Target, the TfoX N-terminal domain-containing protein from Actinomycetes: MAYDRQLAERLREALDGQTHVREVSMFGGLSFMVNERLTVGANTNGDLLVRVDPSRVDALLGVNGAEWAEMSGRRMSKGWLVVSRSDVEPKAALRFWVDLALEHNAQDAGGKTADKPAEKTAGRARKKLT
Starting binder, a nanobody numbered straight along its chain: EVQLVESGGGLVQPGGSLRLSCAASGVTGTFRFVGWFRQAPGKGREFVATHRIRGSSGRTNYADSVKGRFTISRDNAGNSVYLQMNSLRAEDTAVYYCLFLTSSRSPGRGKAAYWGQGTQVTVSS

Backbone model:
Amino acid sequence: MAYDRQLAERLREALDGQTHVREVSMFGGLSFMVNERLTVGANTNGDLLVRVDPSRVDALLGVNGAEWAEMSGRRMSKGWLVVSRSDVEPKAALRFWVDLALEHNAQDAGGKTADKPAEKTAGRARKKLT
Amino acid sequence: EVQLVESGGGLVQPGGSLRLSCAASGVTGTFRFVGWFRQAPGKGREFVATHRIRGSSGRTNYADSVKGRFTISRDNAGNSVYLQMNSLRAEDTAVYYCLFLTSSRSPGRGKAAYWGQGTQVTVSS
């Protein structure tokens, strides 16, 4: 899983300023929990999985080729986007998406108990992502 | 209602300069990201430059293809954003759109992102 490892290292670097980061193996890839919420991930194809504000999804689809994320052929909940390896190869493109995910993460942290809502919805997911 | 008005596009020779402006009116929330995207014929909108607004500081991010040539800025009131484009090339030809992203918890949550109508930039000899 060479592509997964390279993107994962780039995500570690991009998240270096955060204090509550955990890595979780999920769906054959690596996901990053920030404040006990899934935020970004690297799948086995080297594609970026990113969690953004659901209310922004319609405006963000197609930006840098971003698509609604799918698992086992079904769309994930609103707010999960996938961006291809080639579209996030530039550092600036990766930084844009990571910053957007952290913005959403910071706003959600203010009033919620720590739990894993995305993990529950993905608990029966297969090991491949599109 | 929130409206974004772009201006400053036009026809310019390679190596020339243009300054794009985007003014927001009717804003009722706090903007969190402002930026510029572009779309060439037959392609999707691609990232050009963004500025993440974080209190008194922020982070500016440029696509590699424009770094060193383009500069994003905004006024201190935050309702206008600009793109200074220098050393323009034919591949910069596109419709340029400004984007303002609001806080996810703003009133009227059904509108969290606003696009302008676009301004044409054409770089040709």
């Amino acid at each position: 899983m060479a592509y997964d490892r390279q993107l994962a290292e780039r995500l570690r670097e991009a998240l270096d300023g955060q204090t509550h980061v955990r890595e979780v193996s999920m769906f054959g890839g690596l996901s990053f929990m920030v404040n006990e919420r899934l935020t970004v991930g690297a799948n086995t194809n080297g594609d970026l999985l990113v969690r953004v504000d659901p209310s922004r999804v319609d405006a963000l689809l197609g930006v840098n080729g971003a698509e609604w994320a799918e698992m086992s052929g079904r769309r994930m909940s609103k707010g999960w986007l996938v961006v291809s390896r080639s579209d996030v190869e530039p550092k600036a493109a990766l930084r844009f998406w990571v910053d957007l995910a952290l913005e959403h993460n910071a706003q959600d942290a203010g009033g919620k108990t720590a739990d894993k809502p995305a993990e529950k919805t993905a608990g029966r997911a297969r090991k491949k992502l599109t | 209602e929130v409206q974004l008005v772009e201006s400053g596009g036009g026809l310019v020779q390679p190596g020339g300069s243009l300054r794009l402006s985007c003014a927001a009116s009717g804003v009722t929330g706090t903007f969190r990201f402002v930026g510029w995207f572009r779309q060439a014929p037959g392609k999707g909108r691609e990232f050009v430059a963004t500025h993440r607004i974080r209190g008194s500081s922020g982070r500016t991010n440029y696509a590699d293809s424009v770094k060193g040539r383009f500069t994003i800025s905004r006024d201190n009131a935050g309702n206008s954003v600009y793109l200074q484009m220098n050393s323009l090339r034919a591949e910069d030809t596109a419709v340029y759109y400004c984007l303002f992203l609001t806080s996810s918890r703003s009133p009227g949550r059904g509108k969290a992102a606003y696009w302008g109508q676009g301004t044409q930039v054409t770089v040709s000899s």
All structures and all changes in binding reported here are computed predictions; nothing was measured.

Candidate 1: position 52

Problem: The parent is the starting design. Its Arg52, in CDR2, forms a salt bridge with the target's Asp99. The edit is arginine 52 to leucine. Up, down, or flat: binding after this edit?

Solution: Up, and by a large margin in the prediction, so leucine 52 is carried into the new parent. Leu52 now lies against the target's Asp99 without a charge pair, while the binder's Phe33 reaches the target's Phe96. The likely reason is that a nonpolar side chain suits this partly greasy patch better than a charged one, with the binder's Arg59 still there to pair with Asp99.

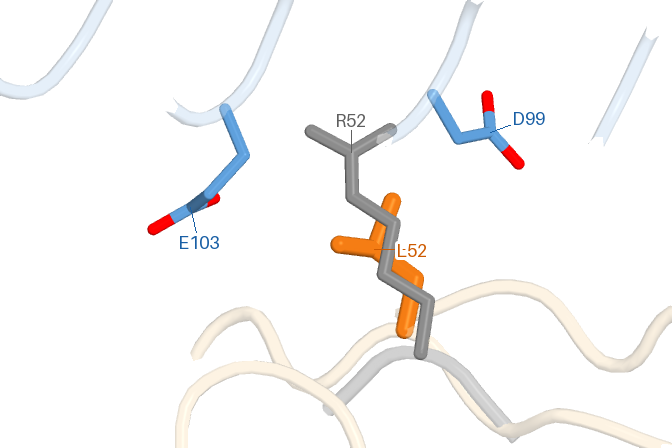
Close-up of arginine 52 to leucine, with the old side chain in gray, the new one in orange, and the target's Asp99 and Glu103 in blue. The close-ups each come from a single predicted structure, whose polar contacts are dashed; the text counts only contacts that most of the models share.

Candidate 2: positions 59, 103 and 112

Problem: In the parent, Arg59 pairs with the target's Asp99 and lies along Arg95, Ser103 just grazes the target's Arg56 and Gln107, and Ala112 rests on the target's Ser55. I'm worried that arginine 59 to glutamate, serine 103 to aspartate and alanine 112 to lysine might wreck binding. Should I be?

Solution: Yes, binding is predicted to worsen greatly, and the parent stays. Lys112 does gain a salt bridge with the target's Asp53. But Glu59 now sits near Asp99 and Asp103 near Glu103, acid facing acid in both places. That repulsion probably outweighs the lysine's gain, though the three edits are not separated.

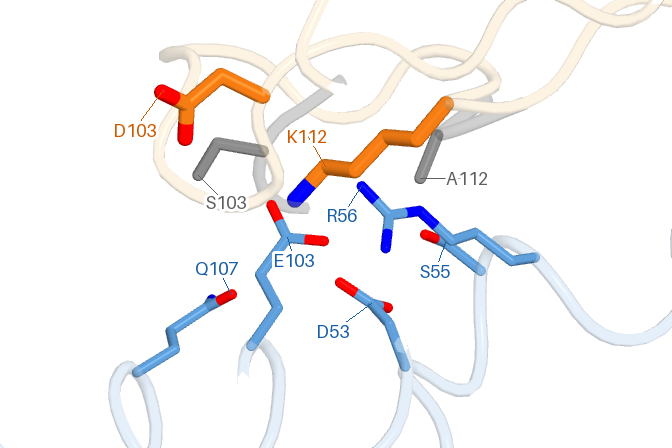
Close-up of alanine 112 to lysine and serine 103 to aspartate, with the target's Asp53, Ser55, Arg56, Glu103 and Gln107.

Candidate 3: positions 33, 104 and 112

Problem: The parent's Phe33 nestles against the target's Phe96 and Leu100, Ser104 hydrogen-bonds to Asp53, and Ala112 touches Ser55. What would you expect if phenylalanine 33 to asparagine, serine 104 to lysine and alanine 112 to leucine were applied to the binder and then tested against the target?

Solution: Expect much weaker binding, according to the prediction; the parent stays. The model does not settle on a reliable placement, so there are no new contacts to read. Swapping an aromatic ring for a small polar group beside Phe96 and Leu100 is a plausible cause, but the trio was changed together.

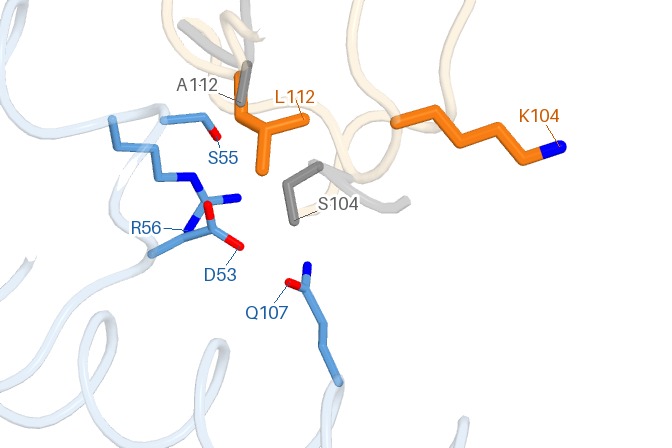
Close-up of alanine 112 to leucine and serine 104 to lysine, with the target's Asp53, Ser55, Arg56 and Gln107.

Candidate 4: positions 50, 54 and 104

Problem: In the parent, Thr50 sits against the target's Phe96, Arg54 only brushes Glu103, and Ser104 hydrogen-bonds to Asp53. Tighter or looser binding after threonine 50 to leucine, arginine 54 to tryptophan and serine 104 to glutamate?

Solution: Looser, and markedly so by prediction; the parent stays. Leu50 keeps its contact with Phe96, and Trp54 gains the target's Leu102 and Glu103. Glu104, however, holds no steady contact, and the binder shifts on the target, with Phe33 giving up Phe96 for Glu103. The bulk of tryptophan may be what forces the shift, but this set cannot prove it.

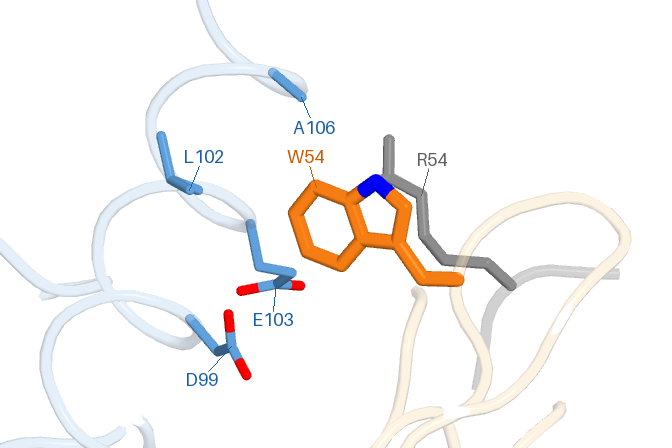
Close-up of arginine 54 to tryptophan, with the target's Asp99, Leu102, Glu103 and Ala106.

Candidate 5: positions 32, 50 and 59

Problem: The parent's Arg32, in CDR1, forms a salt bridge with the target's Glu103. Thr50 touches Phe96, and Arg59 pairs with Asp99. Up, down, or flat: binding after arginine 32 to aspartate, threonine 50 to asparagine and arginine 59 to lysine?

Solution: Down, a large predicted loss; the parent stays. Asp32 finds a new salt bridge with the target's Arg56 and a hydrogen bond to Gln107, but it also sits near Glu103, a like charge. Lys59 loses Asp99 and is left near the target's Arg95, and Asn50 hardly meets Phe96. Weakened charge pairing is the likely theme, with no single edit isolated.

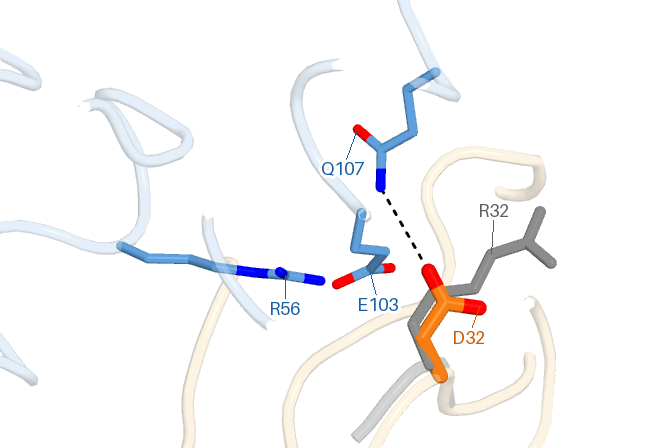
Close-up of arginine 32 to aspartate, with the target's Arg56, Glu103 and Gln107.

Candidate 6: position 54

Problem: The parent's Arg54, in CDR2, has only a marginal contact with the target's Glu103. I'm worried arginine 54 to isoleucine might wreck binding. Should I be?

Solution: No, the prediction leaves binding about where it was, and the parent stays. Ile54 makes no steady contact with the target, and the binder's Ala112 loses its touch on Ser55. The simplest inference is that the arginine was contributing little, so little is lost with it.

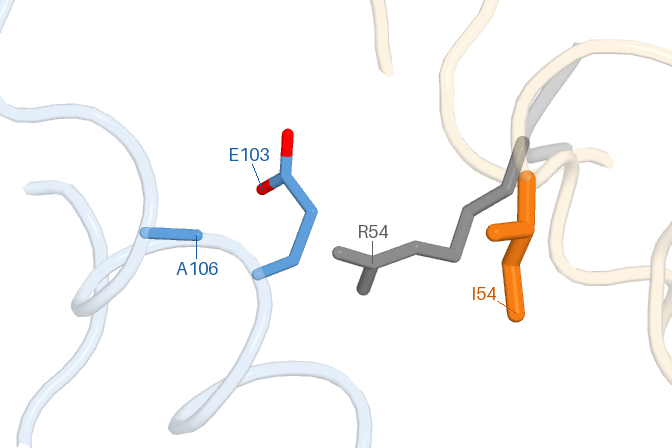
Close-up of arginine 54 to isoleucine, with the target's Glu103 and Ala106.

Candidate 7: positions 52, 59 and 105

Problem: In the parent, Leu52 lies on the target's Asp99, Arg59 pairs with that same Asp99, and Arg105, in CDR3, rests on Gln107. What would you expect if leucine 52 to lysine, arginine 59 to threonine and arginine 105 to histidine were applied to the binder and then tested against the target?

Solution: Expect far weaker binding, if the prediction holds; the parent stays. Lys52 and Thr59 both end without a steady target contact, while His105 still rests on Gln107. Uncharged threonine cannot form the salt bridge with Asp99 that arginine made, which probably contributes, though lysine 52 may share the blame.

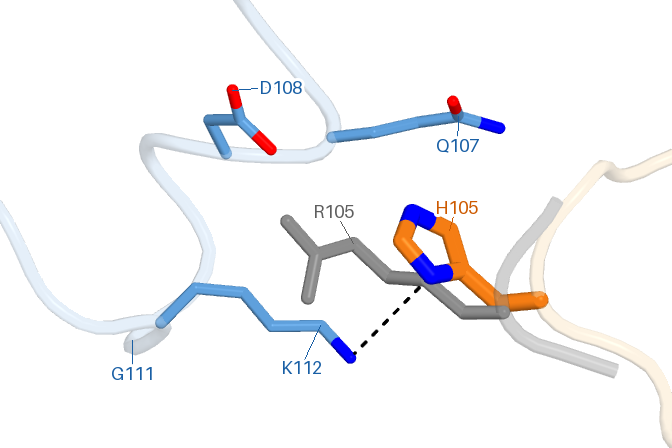
Close-up of arginine 105 to histidine, with the target's Gln107, Asp108, Gly111 and Lys112.

Candidate 8: positions 103, 104 and 112

Problem: The parent's Ser103 grazes the target's Arg56 and Gln107, Ser104 hydrogen-bonds to Asp53, and Ala112 touches Ser55. Tighter or looser binding after serine 103 to aspartate, serine 104 to aspartate and alanine 112 to leucine?

Solution: Neither, really: predicted binding is about unchanged, and the parent stays. Asp104 loses the hydrogen bond to Asp53, and Asp103 keeps only a faint contact with Gln107. Leu112 reaches the target's Arg56 as well as Ser55. Perhaps the larger side chain's added contact offsets the lost hydrogen bond.

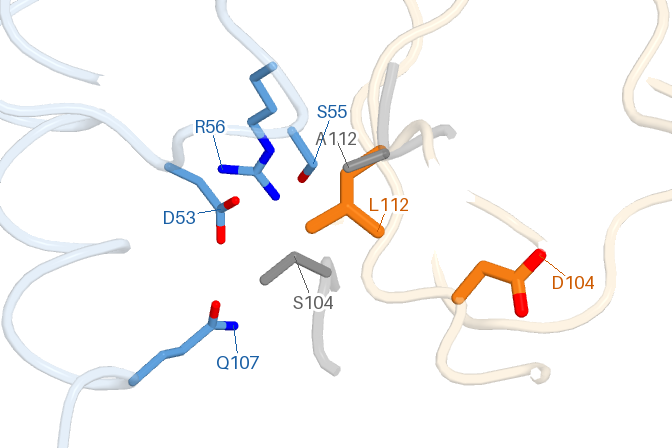
Close-up of alanine 112 to leucine and serine 104 to aspartate, with the target's Asp53, Ser55, Arg56 and Gln107.

Candidate 9: positions 33, 101 and 112

Problem: In the parent, Phe33 fits against the target's Phe96 and Leu100, Leu101 lies on Arg56, and Ala112 touches Ser55. Up, down, or flat: binding after phenylalanine 33 to valine, leucine 101 to glutamine and alanine 112 to leucine?

Solution: Down, steeply, in the prediction; the parent stays. The modelled placement is too uncertain to yield contacts. Valine is smaller than phenylalanine and has no ring, so it may fill the space beside Phe96 and Leu100 poorly. That remains a guess, since glutamine 101 arrived at the same time.

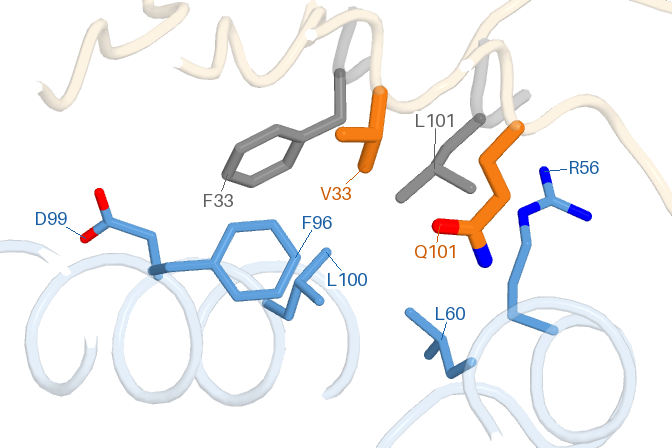
Close-up of leucine 101 to glutamine and phenylalanine 33 to valine, with the target's Arg56, Leu60, Phe96, Asp99 and Leu100.

Candidate 10: positions 52, 101 and 103

Problem: The parent's Leu52 lies on the target's Asp99, Leu101 on Arg56, and Ser103 just meets Arg56 and Gln107. I'm worried leucine 52 to asparagine, leucine 101 to phenylalanine and serine 103 to phenylalanine might wreck binding. Should I be?

Solution: Yes, binding is predicted to worsen plainly; the parent stays. The new rings do add contacts: Phe101 with the target's Arg56, Leu60 and Leu100, and Phe103 with Glu103 and Gln107. Yet Asn52 hardly meets Asp99, and Ser104 loses its hydrogen bond to Asp53. Polar asparagine may suit position 52 less well than leucine; the contacts do not settle the matter.

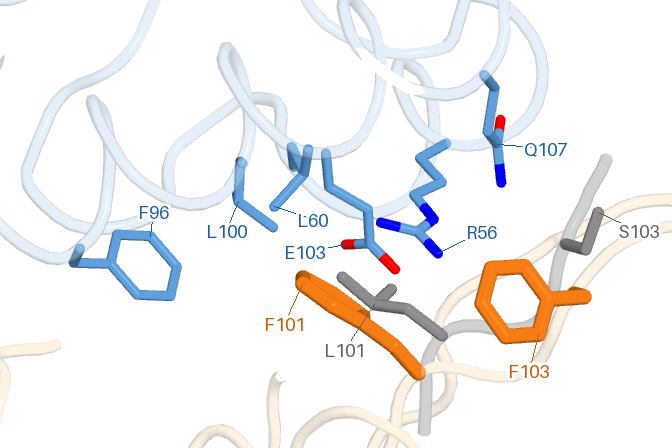
Close-up of leucine 101 to phenylalanine and serine 103 to phenylalanine, with the target's Arg56, Leu60, Phe96, Leu100, Glu103 and Gln107.

Candidate 11: positions 52, 54 and 102

Problem: In the parent, Leu52 lies on the target's Asp99, Arg54 only brushes Glu103, and Thr102 hydrogen-bonds through its backbone to Arg56. What would you expect if leucine 52 to valine, arginine 54 to isoleucine and threonine 102 to serine were applied to the binder and then tested against the target?

Solution: Expect stronger binding, a plain gain by prediction; all three edits enter the new parent. Val52 touches the target's Asp99 and Glu103, Ile54 now meets Asp99, Leu102 and Glu103, and Ser102 keeps the backbone bond. More nonpolar contact around Leu102 may help. Isoleucine 54 made no difference alone, so the gain needs at least one of its partners.

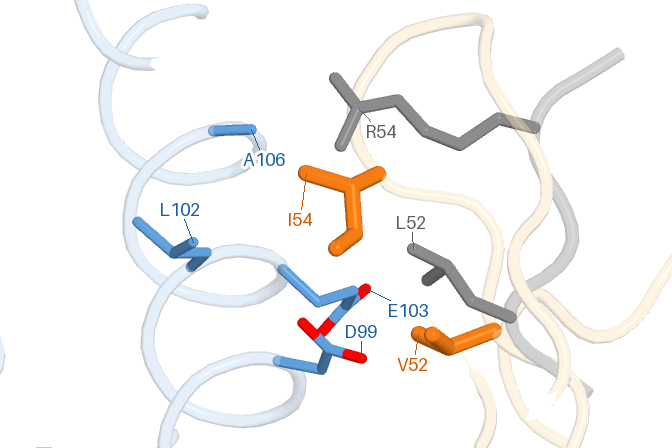
Close-up of arginine 54 to isoleucine and leucine 52 to valine, the old binder laid onto the new pose, with the target's Asp99, Leu102, Glu103 and Ala106.

Candidate 12: positions 50, 55 and 103

Problem: The parent's Thr50 sits on the target's Phe96, Gly55 just reaches Ala106, and Ser103 hydrogen-bonds to Gln107. Tighter or looser binding after threonine 50 to aspartate, glycine 55 to leucine and serine 103 to glycine?

Solution: Looser, by a wide predicted margin; the parent stays. Leu55 gains contact with Ala106, but Gly103 has no side chain to bond with Gln107, and Asp50 hardly meets Phe96. Nearby, the binder's Arg45 and Phe47 lose backbone hydrogen bonds to the target's Asn64. A charged aspartate beside aromatic Phe96 is a likely irritant, though not an isolated one.

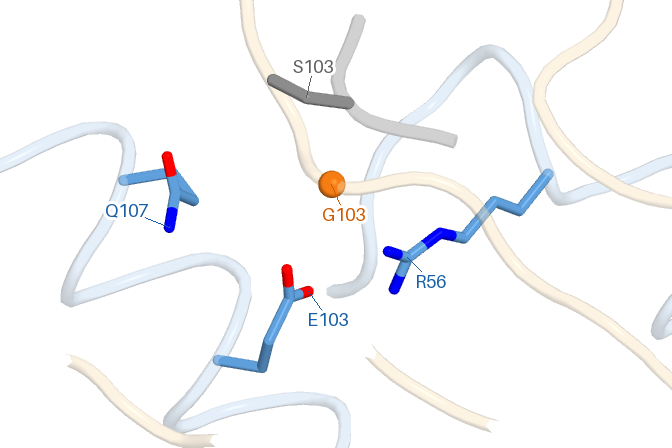
Close-up of serine 103 to glycine, with the target's Arg56, Glu103 and Gln107.

Candidate 13: positions 29, 52 and 113

Problem: In the parent, Gly29 has no steady target contact, Val52 touches the target's Asp99 and Glu103, and Ala113 faintly meets Ala59. Up, down, or flat: binding after glycine 29 to proline, valine 52 to leucine and alanine 113 to glycine?

Solution: Up, a plain predicted gain, and all three edits join the new parent. Leu52 adds the target's Leu100 to its contacts, and the backbone of Ser104 gains a hydrogen bond to Ser55. Pro29 still touches nothing steadily. Leucine's larger nonpolar surface may account for part of the gain, but the shares of the other two edits are unknown.

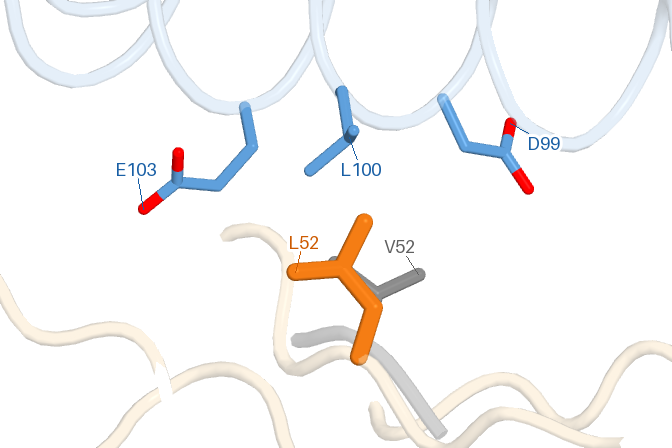
Close-up of valine 52 to leucine, with the target's Asp99, Leu100 and Glu103.

Candidate 14: positions 32, 33 and 104

Problem: The parent's Arg32 forms a salt bridge with the target's Glu103 and leans on Gln107. Phe33 fits against Phe96 and Leu100, and Ser104 bonds to Asp53 and, through its backbone, to Asp53 and Ser55. I'm worried arginine 32 to glutamate, phenylalanine 33 to serine and serine 104 to glycine might wreck binding. Should I be?

Solution: Yes, a severe loss is predicted; the parent stays. Glu32 now faces the target's Glu103, like charge to like. Ser33 swaps its nonpolar contacts for a hydrogen bond to Glu103, and Gly104 keeps only the backbone bond to Asp53. Charge repulsion at position 32 probably hurts, alongside the lost ring.

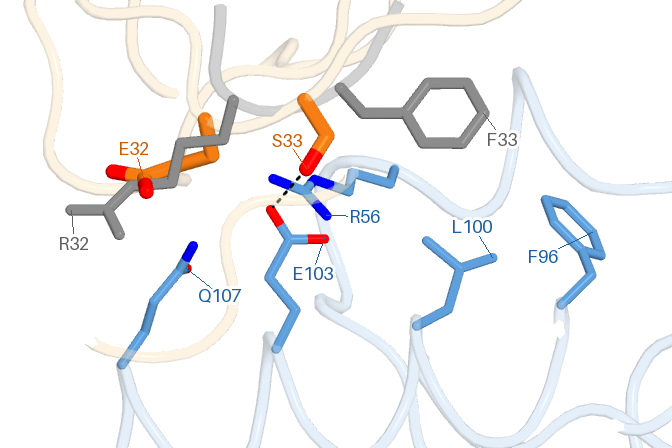
Close-up of arginine 32 to glutamate and phenylalanine 33 to serine, with the target's Arg56, Phe96, Leu100, Glu103 and Gln107.

Candidate 15: position 101

Problem: The parent's Leu101, in CDR3, lies against the target's Arg56. What would you expect if leucine 101 to arginine were applied to the binder and then tested against the target?

Solution: Expect far weaker binding, on the model's evidence; the parent stays. This edit stands alone, so the predicted loss belongs to it. No dependable placement emerges, leaving the contacts silent, but a positive side chain brought up to the target's positive Arg56 would likely be repelled.

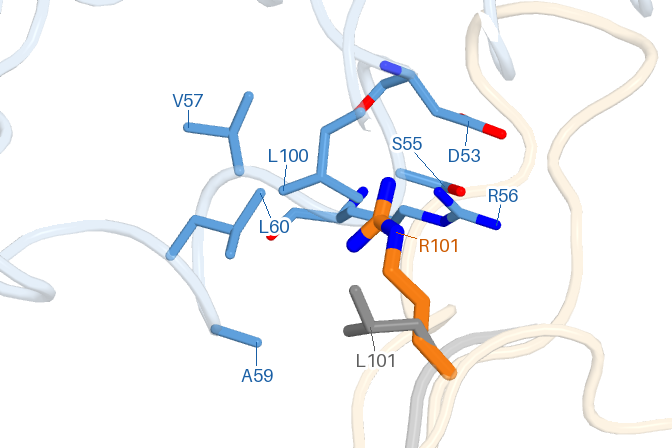
Close-up of leucine 101 to arginine, the variant laid onto the earlier design's pose, with the target's Asp53, Ser55, Arg56, Val57, Ala59, Leu60 and Leu100.

Candidate 16: positions 54, 101 and 105

Problem: In the parent, Ile54 touches the target's Asp99 and Glu103, Leu101 lies on Arg56, and Arg105 forms a salt bridge with Asp108 while sitting near Lys112. Tighter or looser binding after isoleucine 54 to serine, leucine 101 to glutamate and arginine 105 to lysine?

Solution: Neither, really; the prediction is about level, and the parent stays. Glu101 gains a salt bridge with the target's Arg56, but Lys105 loses its steady contact and Ser54 keeps only Glu103. The binder also shifts, and the backbone bonds from Ser102 to Arg56 and from Ser104 to Asp53 disappear. The new charge pair may roughly offset these losses.

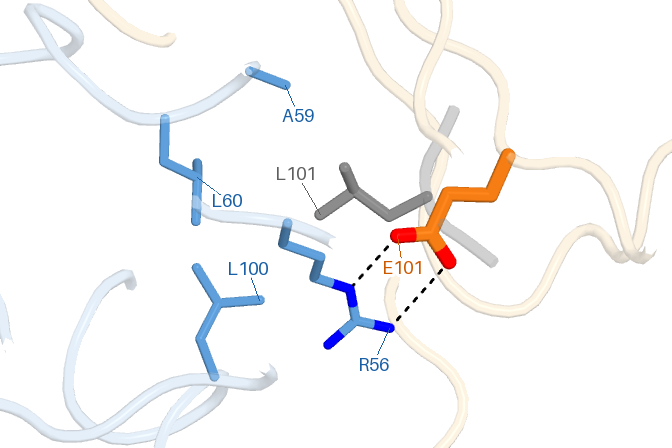
Close-up of leucine 101 to glutamate, with the target's Arg56, Ala59, Leu60 and Leu100.

The best design

The overall best is the parent set by candidate 13. It differs from the start by proline 29, leucine 52, isoleucine 54, serine 102 and glycine 113, and is predicted to bind far better.

Final binder: EVQLVESGGGLVQPGGSLRLSCAASGVTPTFRFVGWFRQAPGKGREFVATHLIIGSSGRTNYADSVKGRFTISRDNAGNSVYLQMNSLRAEDTAVYYCLFLSSSRSPGRGKAGYWGQGTQVTVSS

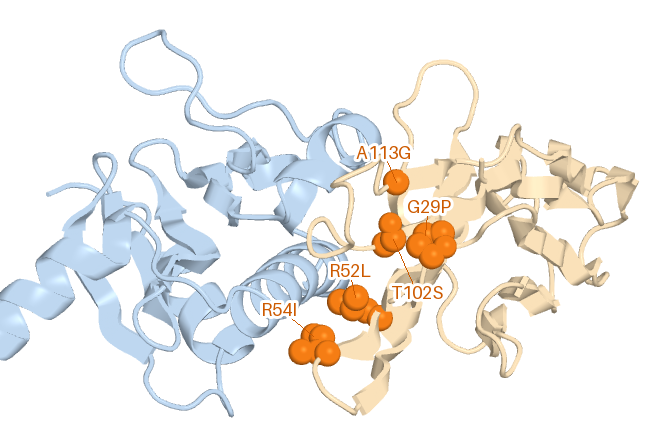
The whole final complex, target in pale blue and binder in pale orange, with the side chains that differ from the start as orange spheres.

What this target wants from a binder

The predictions favor a nonpolar side chain at position 52, beside the target's Asp99 and Leu100. Replacing arginine with leucine there is the one gain that a single edit isolates. Lysine and asparagine appeared there only in losing sets.

Around it, they favor keeping Phe33 against Phe96 and Leu100, Arg32 opposite Glu103, and Arg59 opposite Asp99. Every replacement tried at these three positions came with a large predicted loss, but always in company, so the case is strong without being proven. Thr50, against Phe96, has the same record and the same doubt.

At position 101, facing the target's Arg56, avoid a positive charge: arginine fails there alone. Leucine serves well, and glutamate was tolerated in a mixed set. Position 54 is more forgiving, since isoleucine replaced arginine without predicted cost, though tryptophan appeared in a losing set. Positions 103, 104 and 112 gave mixed results that depended on their companions, so they support no firm rule.

The broad lesson is to match charges across the interface, keep acids away from the target's Asp99 and Glu103, and put nonpolar side chains beside Phe96 and Leu100. An added contact is not enough by itself: several candidates gained contacts and were still predicted to bind worse.